# Changing an antibody Fv against a Nif11 domain-containing protein

## The starting design

The starting design was an antibody Fv directed at a Nif11 domain-containing protein from Lentisphaerota, or possibly one domain of it. Every structure and binding outcome described here was computed, not measured.

Target sequence: MSVESARAFCMRLMADEEFQASLGKAESVDAIKEIIKKDNYDFTQHDLLKIVSELTGKKMTAEELEHEVVGFYRDEVAAGNPKAVENVTGWFRSI

Starting Fv: VH: EVQLVESGGGLVQPGGSLRLSCAASGFTLYNYGIHWVRQAPGKGLEWVASILGDGSYTSYADSVKGRFTISADTSKNTAYLQMNSLRAEDTAVYYCARLELGLLFSSSSGSQSRLDYWGQGTLVTVSS VL: DIQMTQSPSSLSASVGDRVTITCRASQSISKRLAWYQQKPGKAPKLLIYSASTLQSGVPSRFSGSRSGTDFTLTISSLQPEDFATYYCQQNLRTPWTFGQGTKVEIK

Predicted starting complex, target first:
Amino acid sequence: MSVESARAFCMRLMADEEFQASLGKAESVDAIKEIIKKDNYDFTQHDLLKIVSELTGKKMTAEELEHEVVGFYRDEVAAGNPKAVENVTGWFRSI
Amino acid sequence: EVQLVESGGGLVQPGGSLRLSCAASGFTLYNYGIHWVRQAPGKGLEWVASILGDGSYTSYADSVKGRFTISADTSKNTAYLQMNSLRAEDTAVYYCARLELGLLFSSSSGSQSRLDYWGQGTLVTVSS
Amino acid sequence: DIQMTQSPSSLSASVGDRVTITCRASQSISKRLAWYQQKPGKAPKLLIYSASTLQSGVPSRFSGSRSGTDFTLTISSLQPEDFATYYCQQNLRTPWTFGQGTKVEIK
Repeated sequence: MSVESARAFCMRLMADEEFQASLGKAESVDAIKEIIKKDNYDFTQHDLLKIVSELTGKKMTAEELEHEVVGFYRDEVAAGNPKAVENVTGWFRSI
Repeated sequence: EVQLVESGGGLVQPGGSLRLSCAASGFTLYNYGIHWVRQAPGKGLEWVASILGDGSYTSYADSVKGRFTISADTSKNTAYLQMNSLRAEDTAVYYCARLELGLLFSSSSGSQSRLDYWGQGTLVTVSS
Repeated sequence: DIQMTQSPSSLSASVGDRVTITCRASQSISKRLAWYQQKPGKAPKLLIYSASTLQSGVPSRFSGSRSGTDFTLTISSLQPEDFATYYCQQNLRTPWTFGQGTKVEIK
């Protein structure tokens, strides 16, 4: 479940900043996985990369996407959770 | 050109039901979202419900939860608001508005979601 | 819930005047604020999003700014077609609340 689920997740992130921020506020990688599972999203890193490439019009590598994710969570949400970047990065690498 | 056309409003008794439609043209609903926003006579704007165009996520104002259901039919490029158990306080002009989505993982000012196009509204009157 | 408090509720001004409308959020919303214009009998129209970004096609006399939780819509030189009610809306989280509105009347 796959590319469609990854697309739904990306659309939710783009529309719902509180949902996006909740990933940075989670206390662990497992907590991020539960947030995603609770809303019935189910996708691989490959699915996510495919959708991000389609939405941005650029082919991105896993390293490039990770860099964008790290930068975003460091700058926007990390102030309240010093482990935010570590947790989001660990989650991204686990999928 | 981007257009949203609401329909389905009318006069209904308390406890009755209506289904509003929001027909979209000039863009593919699947790639956007829709908000329903209402305005009681002489009053301000009140958000009612939202849906992402692929149907994957919906949300509702507390005042309508359990009574209203938002949906989208991508094959018809149309969103709907099913309104059940209508009350007098639901009397309003109902607008649908297109939710332009932000950019993924971006904090730049051009990256944020917004309601960039609105229909002209459809009147719902709930009265004995 | 995030409350959006607009002021003033109404104002009167002459063509050519500089007009300022404020909107205060009950908590931080970052730059997640939009301004809408609504003329009598018409749908709202997006003017500004992300606190200060001008929507395409909107005249440059409109501008927005932010200081903390205080947001300002400014019309640098009021025109006859700017007679309308103006609403702010936060788009950080549900419920996507609007301010109460500010009616701008021409003297």

Heavy-chain residues carry the prefix H:, light-chain residues L:, and target residues none. Numbering is sequential along each chain.

The Fv sat on a largely helical surface. From CDR-H1 and CDR-H2, H:Tyr30 and H:Asn31 hydrogen-bonded to Arg7, and H:Asp54 formed a salt bridge with it. H:Leu52, H:Tyr57 and H:Leu101 covered the stretch from Met11 to Ala15, while H:Gly102 made a backbone hydrogen bond with Met14. Further along CDR-H3, H:Leu104 and H:Phe105 rested in a hydrophobic patch that included Leu13, Val52 and Phe72. L:Arg32 and L:Arg93 paired with Glu17 and Glu18, respectively.

Each new design made one change to the incumbent, the best design so far, and was compared with it.

## H:Ser113→His

With H:Ser113→His, predicted association was strongly disfavored relative to the incumbent. The CDR-H3 serine had only grazed Met14 and Ala15, yet with histidine the Fv could not be placed reliably. A light contact may still occupy a tight space, here perhaps too tight for a ring.

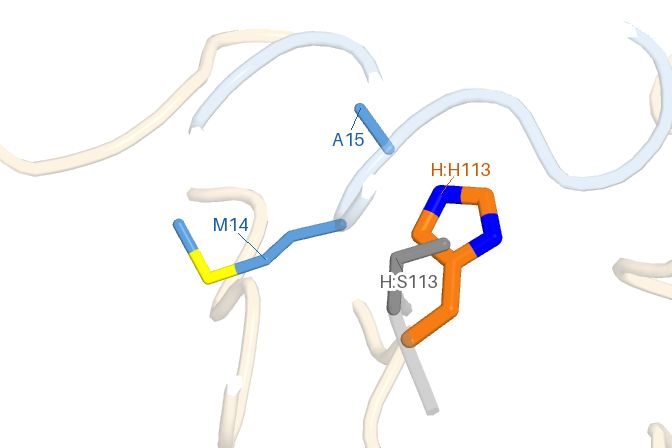
H:Ser113→His near Met14 and Ala15, with the old side chain gray, the new one orange and target residues blue. The close-ups each come from a single predicted structure, whose polar contacts are dashed; only those that persist from model to model count as bonds in the text.

## H:Asp54→Gly

When H:Asp54→Gly was made, predicted binding went down. Glycine gave up the aspartate's salt bridge to Arg7 and its contact with Met11. The H:Asn31–Arg7, H:Leu52–Met11 and H:Gly102–Met14 interactions also disappeared, although H:Tyr30 gained a hydrogen bond to Glu4. The aspartate probably helped hold its neighbors in position.

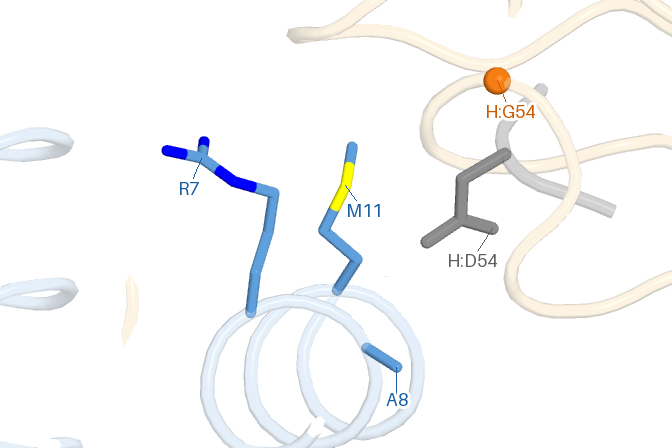
H:Asp54→Gly with Arg7, Ala8 and Met11.

## H:Asn31→Leu

As a result of H:Asn31→Leu, computed affinity fell sharply. The asparagine had hydrogen-bonded to Arg7, whereas the leucine design found no dependable binding arrangement. Leucine is similar in size but cannot accept a hydrogen bond, which likely made it a poor partner for the arginine's charged tip.

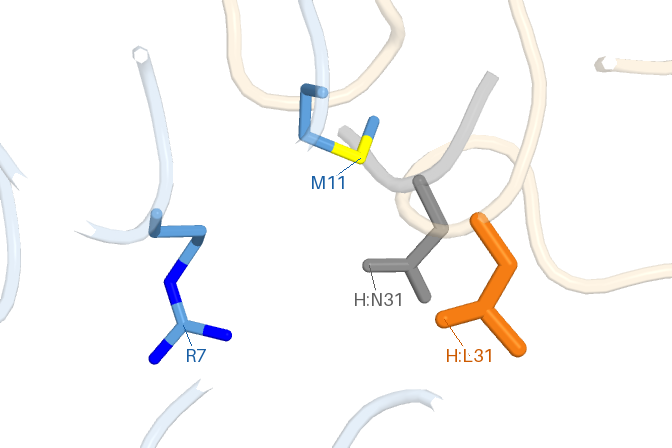
H:Asn31→Leu with Arg7 and Met11.

## H:Asn31→Asp

The H:Asn31→Asp design was predicted to bind better and became the incumbent. The hydrogen bond to Arg7 turned into a salt bridge. Aspartate keeps nearly the shape of asparagine while adding a negative charge. Together with the leucine result, this suggested that the position rewarded polarity, and especially a charge opposite to the arginine's.

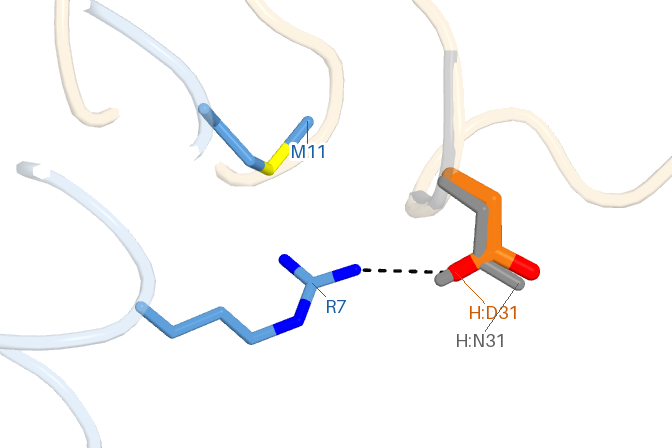
H:Asn31→Asp with Arg7 and Met11.

## H:Phe105→Tyr

For the design carrying H:Phe105→Tyr, modelled association was heavily disfavored. Phenylalanine had nestled among Leu13, Val69, Phe72 and Tyr73, but with tyrosine the position of the Fv became uncertain. The added hydroxyl needs both room and a hydrogen-bond partner, and this hydrophobic pocket may have offered neither.

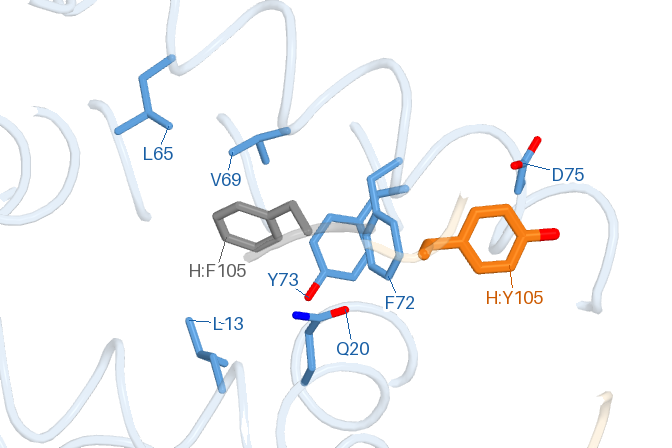
H:Phe105→Tyr laid onto the earlier design's pose, with Leu13, Gln20, Leu65, Val69, Phe72, Tyr73 and Asp75.

## H:Leu52→Val

Making H:Leu52→Val lowered predicted binding. In CDR-H2, leucine had spanned Met11, Arg12 and Ala15, while valine reached only Met11. H:Asp54 also lost touch with Met11, and a new hydrogen bond from H:Tyr57 to Asp16 apparently did not compensate. Valine was probably too short to cover this face of the helix.

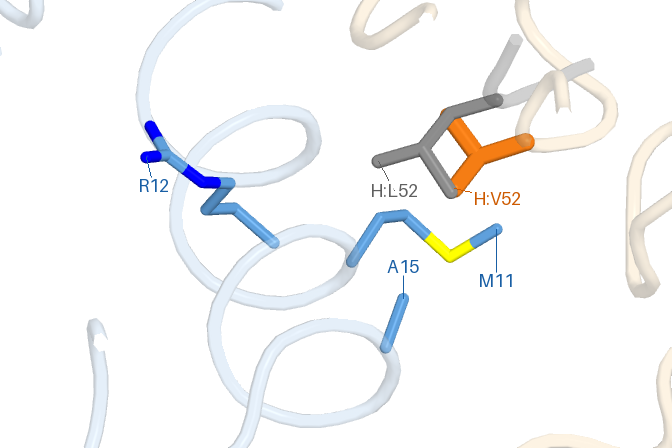
H:Leu52→Val with Met11, Arg12 and Ala15.

## H:Leu101→Met

After H:Leu101→Met, computed affinity held about level, and the incumbent stayed. Methionine kept the leucine's contacts with Met14 and Ala15 but not Met11, and H:Leu52 slipped off Ala15. A flexible hydrophobic side chain of similar volume seemed an adequate substitute at this CDR-H3 position.

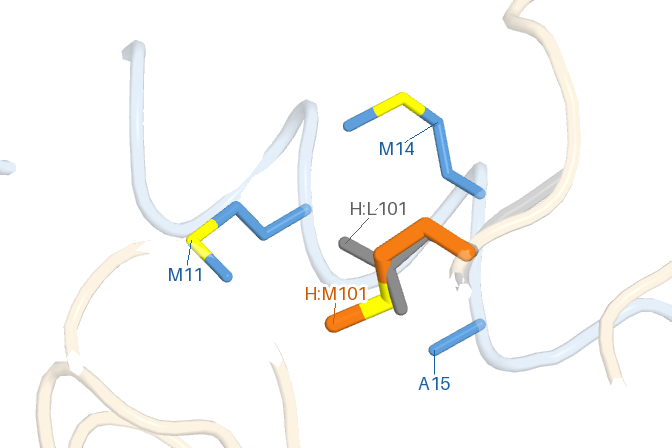
H:Leu101→Met with Met11, Met14 and Ala15.

## H:Tyr57→Asn

The H:Tyr57→Asn design was expected to bind far worse. Tyrosine had lain against Arg12, and without it no reliable complex emerged. An aromatic ring offers a broad surface to an arginine's long side chain, which the short amide of asparagine presumably could not replace.

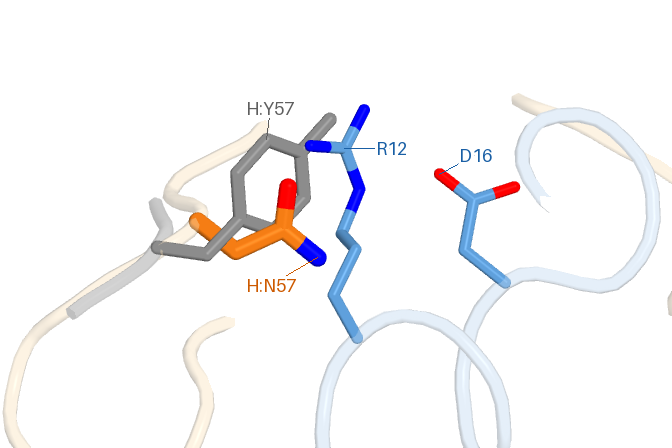
H:Tyr57→Asn with Arg12 and Asp16.

## L:Asn91→Lys

With L:Asn91→Lys, predicted association was favored over the incumbent, and the change was carried forward. The CDR-L3 asparagine had made no lasting contact with the target, and lysine merely brushed Glu17. So faint a contact did not explain the gain, though positive charge near the acidic Glu17 and Glu18 may have helped from a distance.

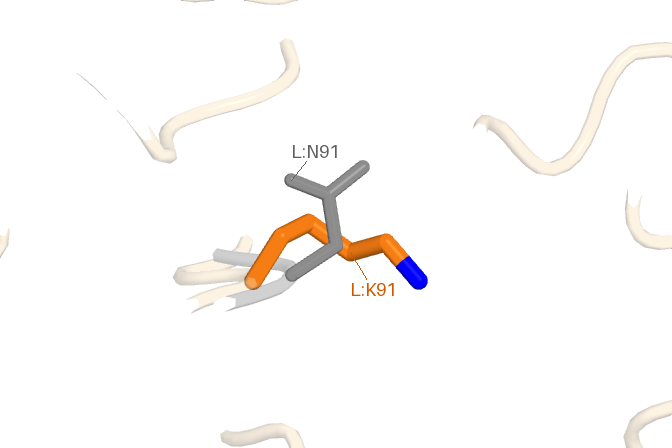
L:Asn91→Lys, with no target residue close enough to be drawn.

## H:Leu104→Ile

When H:Leu104→Ile was made, predicted binding stayed about where it was, so leucine was retained. Isoleucine still touched Cys10, Leu13 and Met14 but no longer reached Val52, and the H:Gly102–Met14 backbone bond was lost. The pocket appeared to tolerate different branching when size and hydrophobicity were preserved.

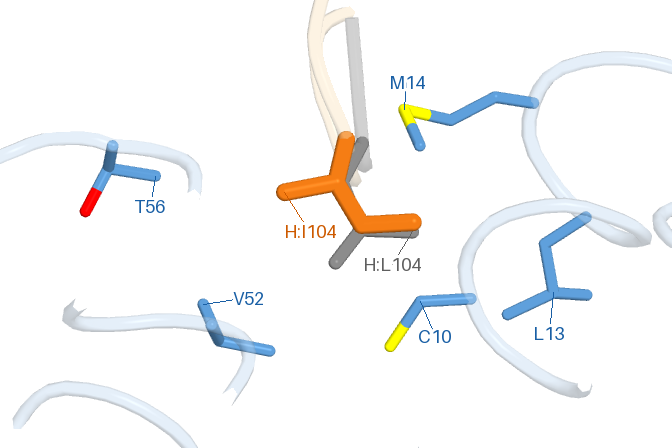
H:Leu104→Ile with Cys10, Leu13, Met14, Val52 and Thr56.

## H:Leu104→Phe

As a result of H:Leu104→Phe, modelled affinity dropped steeply. The ring kept Cys10, Met14 and Val52 but traded Leu13 for Phe72. Next door, H:Phe105 lost both Leu13 and Phe72. The H:Gly102–Met14 bond also broke, while L:Arg32 gained a salt bridge to Glu76.

Because the tolerated isoleucine had lost that backbone bond too, the likelier cause was the larger ring crowding H:Phe105 out of their shared pocket.

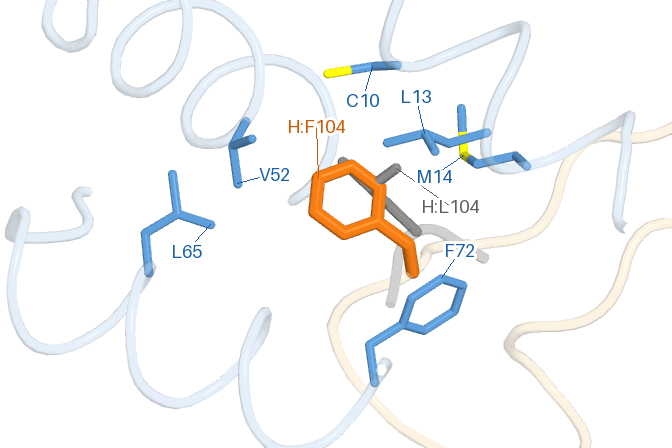
H:Leu104→Phe with Cys10, Leu13, Met14, Val52, Leu65 and Phe72.

## H:Leu52→Val alongside L:Lys91

Tried again on the incumbent that now carried L:Lys91, the H:Leu52→Val design was predicted to bind worse. Valine kept Met11 but let go of Arg12. The H:Tyr30–Arg7 backbone bond, H:Asp54–Met11 contact and L:Arg32–Glu17 salt bridge were lost, while hydrogen bonds appeared from H:Ser113 to Glu17 and from the L:Thr94 backbone to Glu18. In both backgrounds, the leucine's longer reach seemed to matter.

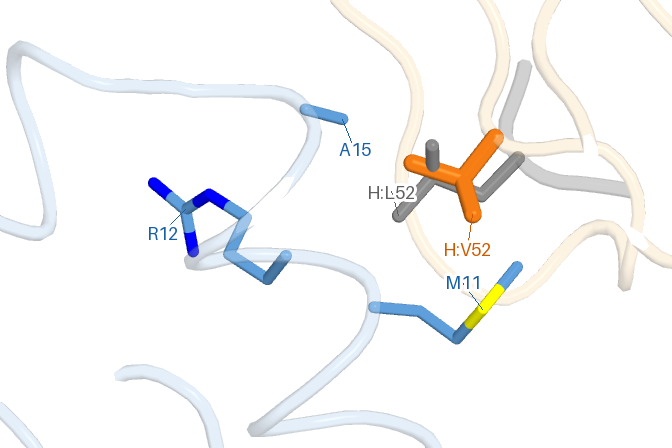
H:Leu52→Val with Met11, Arg12 and Ala15.

## L:Leu92→Phe

For the design carrying L:Leu92→Phe, computed association was favored, making it the new incumbent. The CDR-L3 leucine had only skimmed Glu17 and Glu18, whereas phenylalanine settled against Glu18. H:Ser113 gained a hydrogen bond to Glu17, while the L:Arg32–Glu17 salt bridge and the close fit of L:Arg93 against Glu18 were lost.

Glutamate has a nonpolar stem beneath its charged end, and a broad ring can rest on it. That contact, the rearrangement around Glu17, or both could have produced the gain.

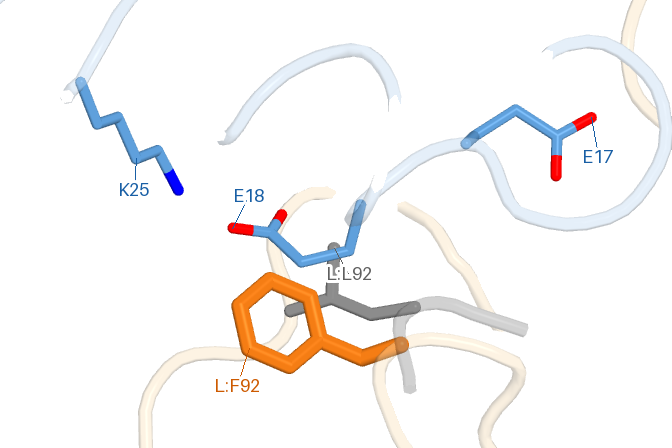
L:Leu92→Phe with Glu17, Glu18 and Lys25.

## H:Phe105→Leu

Making H:Phe105→Leu sent predicted binding far down. In the incumbent, this residue touched Leu13, Gln20, Leu65, Val69, Phe72 and Tyr73, and its backbone hydrogen-bonded to Gln20. Leucine retained only Val69 and Phe72. H:Ser113 lost its bonds to Glu17 and H:Leu52 left Ala15, although the light chain gained contacts with Glu17 and Glu18.

Leucine probably underfilled the pocket. Taken with the tyrosine result, this pointed to a need for a large side chain without a polar tip.

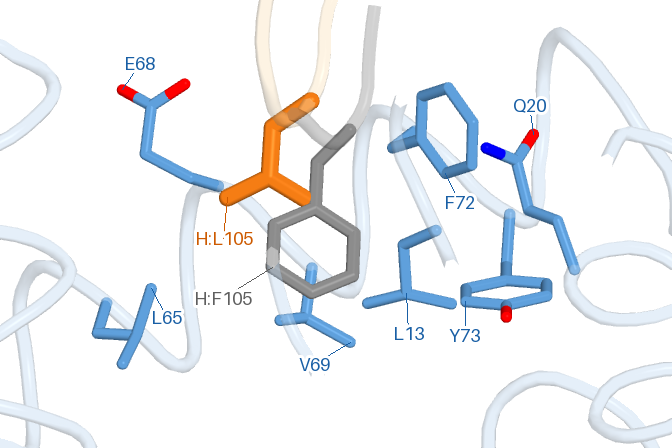
H:Phe105→Leu with Leu13, Gln20, Leu65, Glu68, Val69, Phe72 and Tyr73.

## H:Gly53→Leu

After H:Gly53→Leu, expected affinity decreased greatly. The CDR-H2 glycine had been at the edge of contact with Met11, and leucine formed no stable interaction with the target. The H:Tyr30–Arg7 backbone bond and H:Ser107–Glu76 contact vanished. These losses suggested an indirect effect, perhaps because the loop needed glycine's small size or backbone freedom.

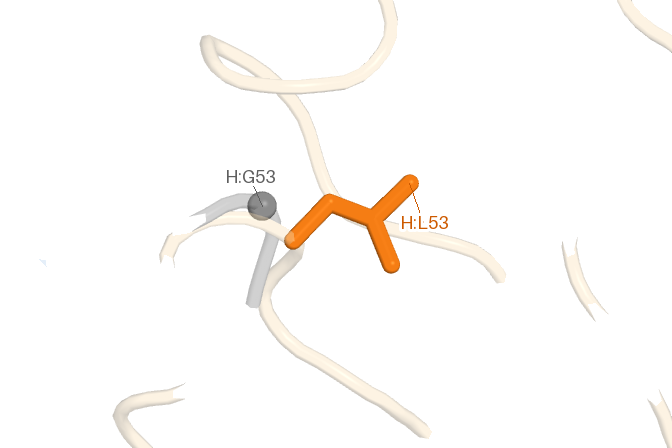
H:Gly53→Leu, with no target residue close enough to be drawn.

## H:Ser113→Pro

The H:Ser113→Pro design was predicted to bind much worse. By now the serine lay against Ala15 and hydrogen-bonded to its backbone, and it bonded to Glu17 through both side chain and backbone. Proline only grazed Met14 and Ala15. The H:Tyr57–Arg12 hydrogen bond and H:Ser107–Glu76 contact also went, while L:Arg32 regained its bridge to Glu17.

Proline has neither a hydroxyl nor a backbone NH to donate. With the histidine result, this suggested that the site needed a residue both small and able to hydrogen-bond.

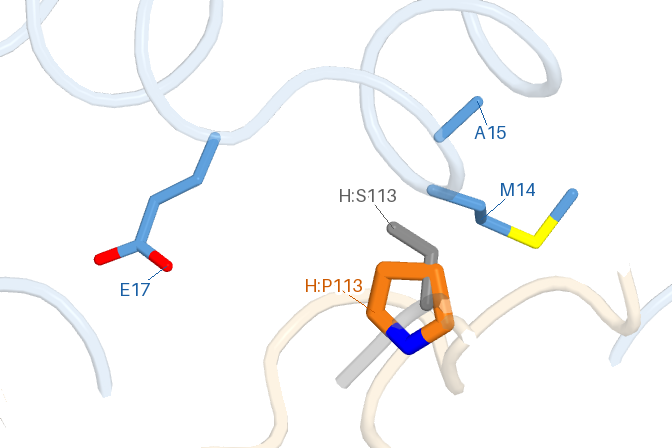
H:Ser113→Pro with Met14, Ala15 and Glu17.

## L:Lys91→Thr

With L:Lys91→Thr, modelled association was strongly disfavored relative to the incumbent. Lysine had been in marginal contact with Ala15, and threonine was in equally marginal contact with Glu17. L:Arg32 and L:Arg93 regained salt bridges to Glu17 and Glu18, but the H:Leu52–Ala15 contact and the H:Tyr57–Arg12 and H:Gly102–Met14 hydrogen bonds were lost.

The residue's own contacts again left the result unexplained. Lysine's advantage over both asparagine and threonine may have come from its charge or from supporting nearby loops.

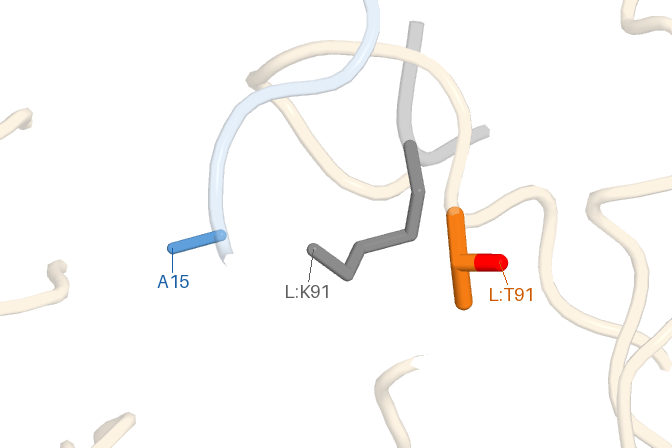
L:Lys91→Thr with Ala15.

## The final design

The best design overall combined H:Asn31→Asp, L:Asn91→Lys and L:Leu92→Phe. It was predicted to bind far better than the starting Fv, and its interface was modelled with confidence.

Final Fv: VH: EVQLVESGGGLVQPGGSLRLSCAASGFTLYDYGIHWVRQAPGKGLEWVASILGDGSYTSYADSVKGRFTISADTSKNTAYLQMNSLRAEDTAVYYCARLELGLLFSSSSGSQSRLDYWGQGTLVTVSS VL: DIQMTQSPSSLSASVGDRVTITCRASQSISKRLAWYQQKPGKAPKLLIYSASTLQSGVPSRFSGSRSGTDFTLTISSLQPEDFATYYCQQKFRTPWTFGQGTKVEIK

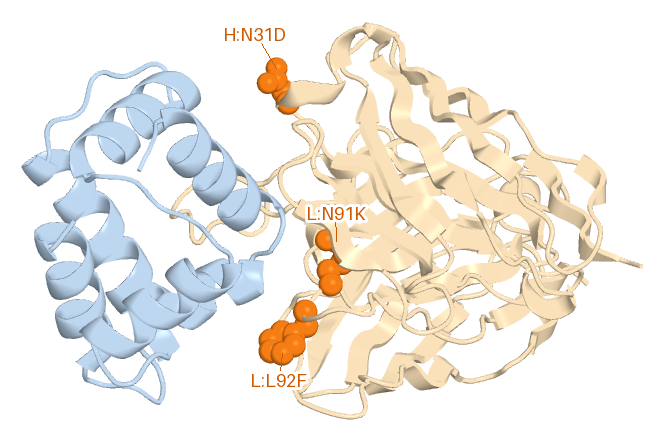
The whole final complex, with the target pale blue, the binder pale orange and the side chains that differ from the start as orange spheres.

## What this target wants from a binder

The predictions favored acidic side chains around Arg7, supplied by H:Asp31 and H:Asp54. Along Met11 to Ala15, they favored the reach of H:Leu52, the aromatic ring of H:Tyr57 against Arg12, and a medium-sized hydrophobic residue, leucine or methionine, at H:101.

In the hydrophobic patch, they favored leucine or isoleucine at H:104 beside phenylalanine at H:105, whose pocket was the most selective about close substitutes. Near Glu17 and Glu18, they favored a small hydrogen-bonding serine at H:113, lysine at L:91 and phenylalanine at L:92.

They argued against removing polarity near Arg7, shortening H:Leu52 or H:Tyr57, enlarging H:Leu104, and shrinking H:Phe105 or giving it a hydroxyl. They also disfavored bulk at H:Gly53, histidine or proline at H:Ser113, and threonine in place of L:Lys91. Extra salt bridges at the rim did not rescue designs that had lost their hold on the central helix or the hydrophobic pocket.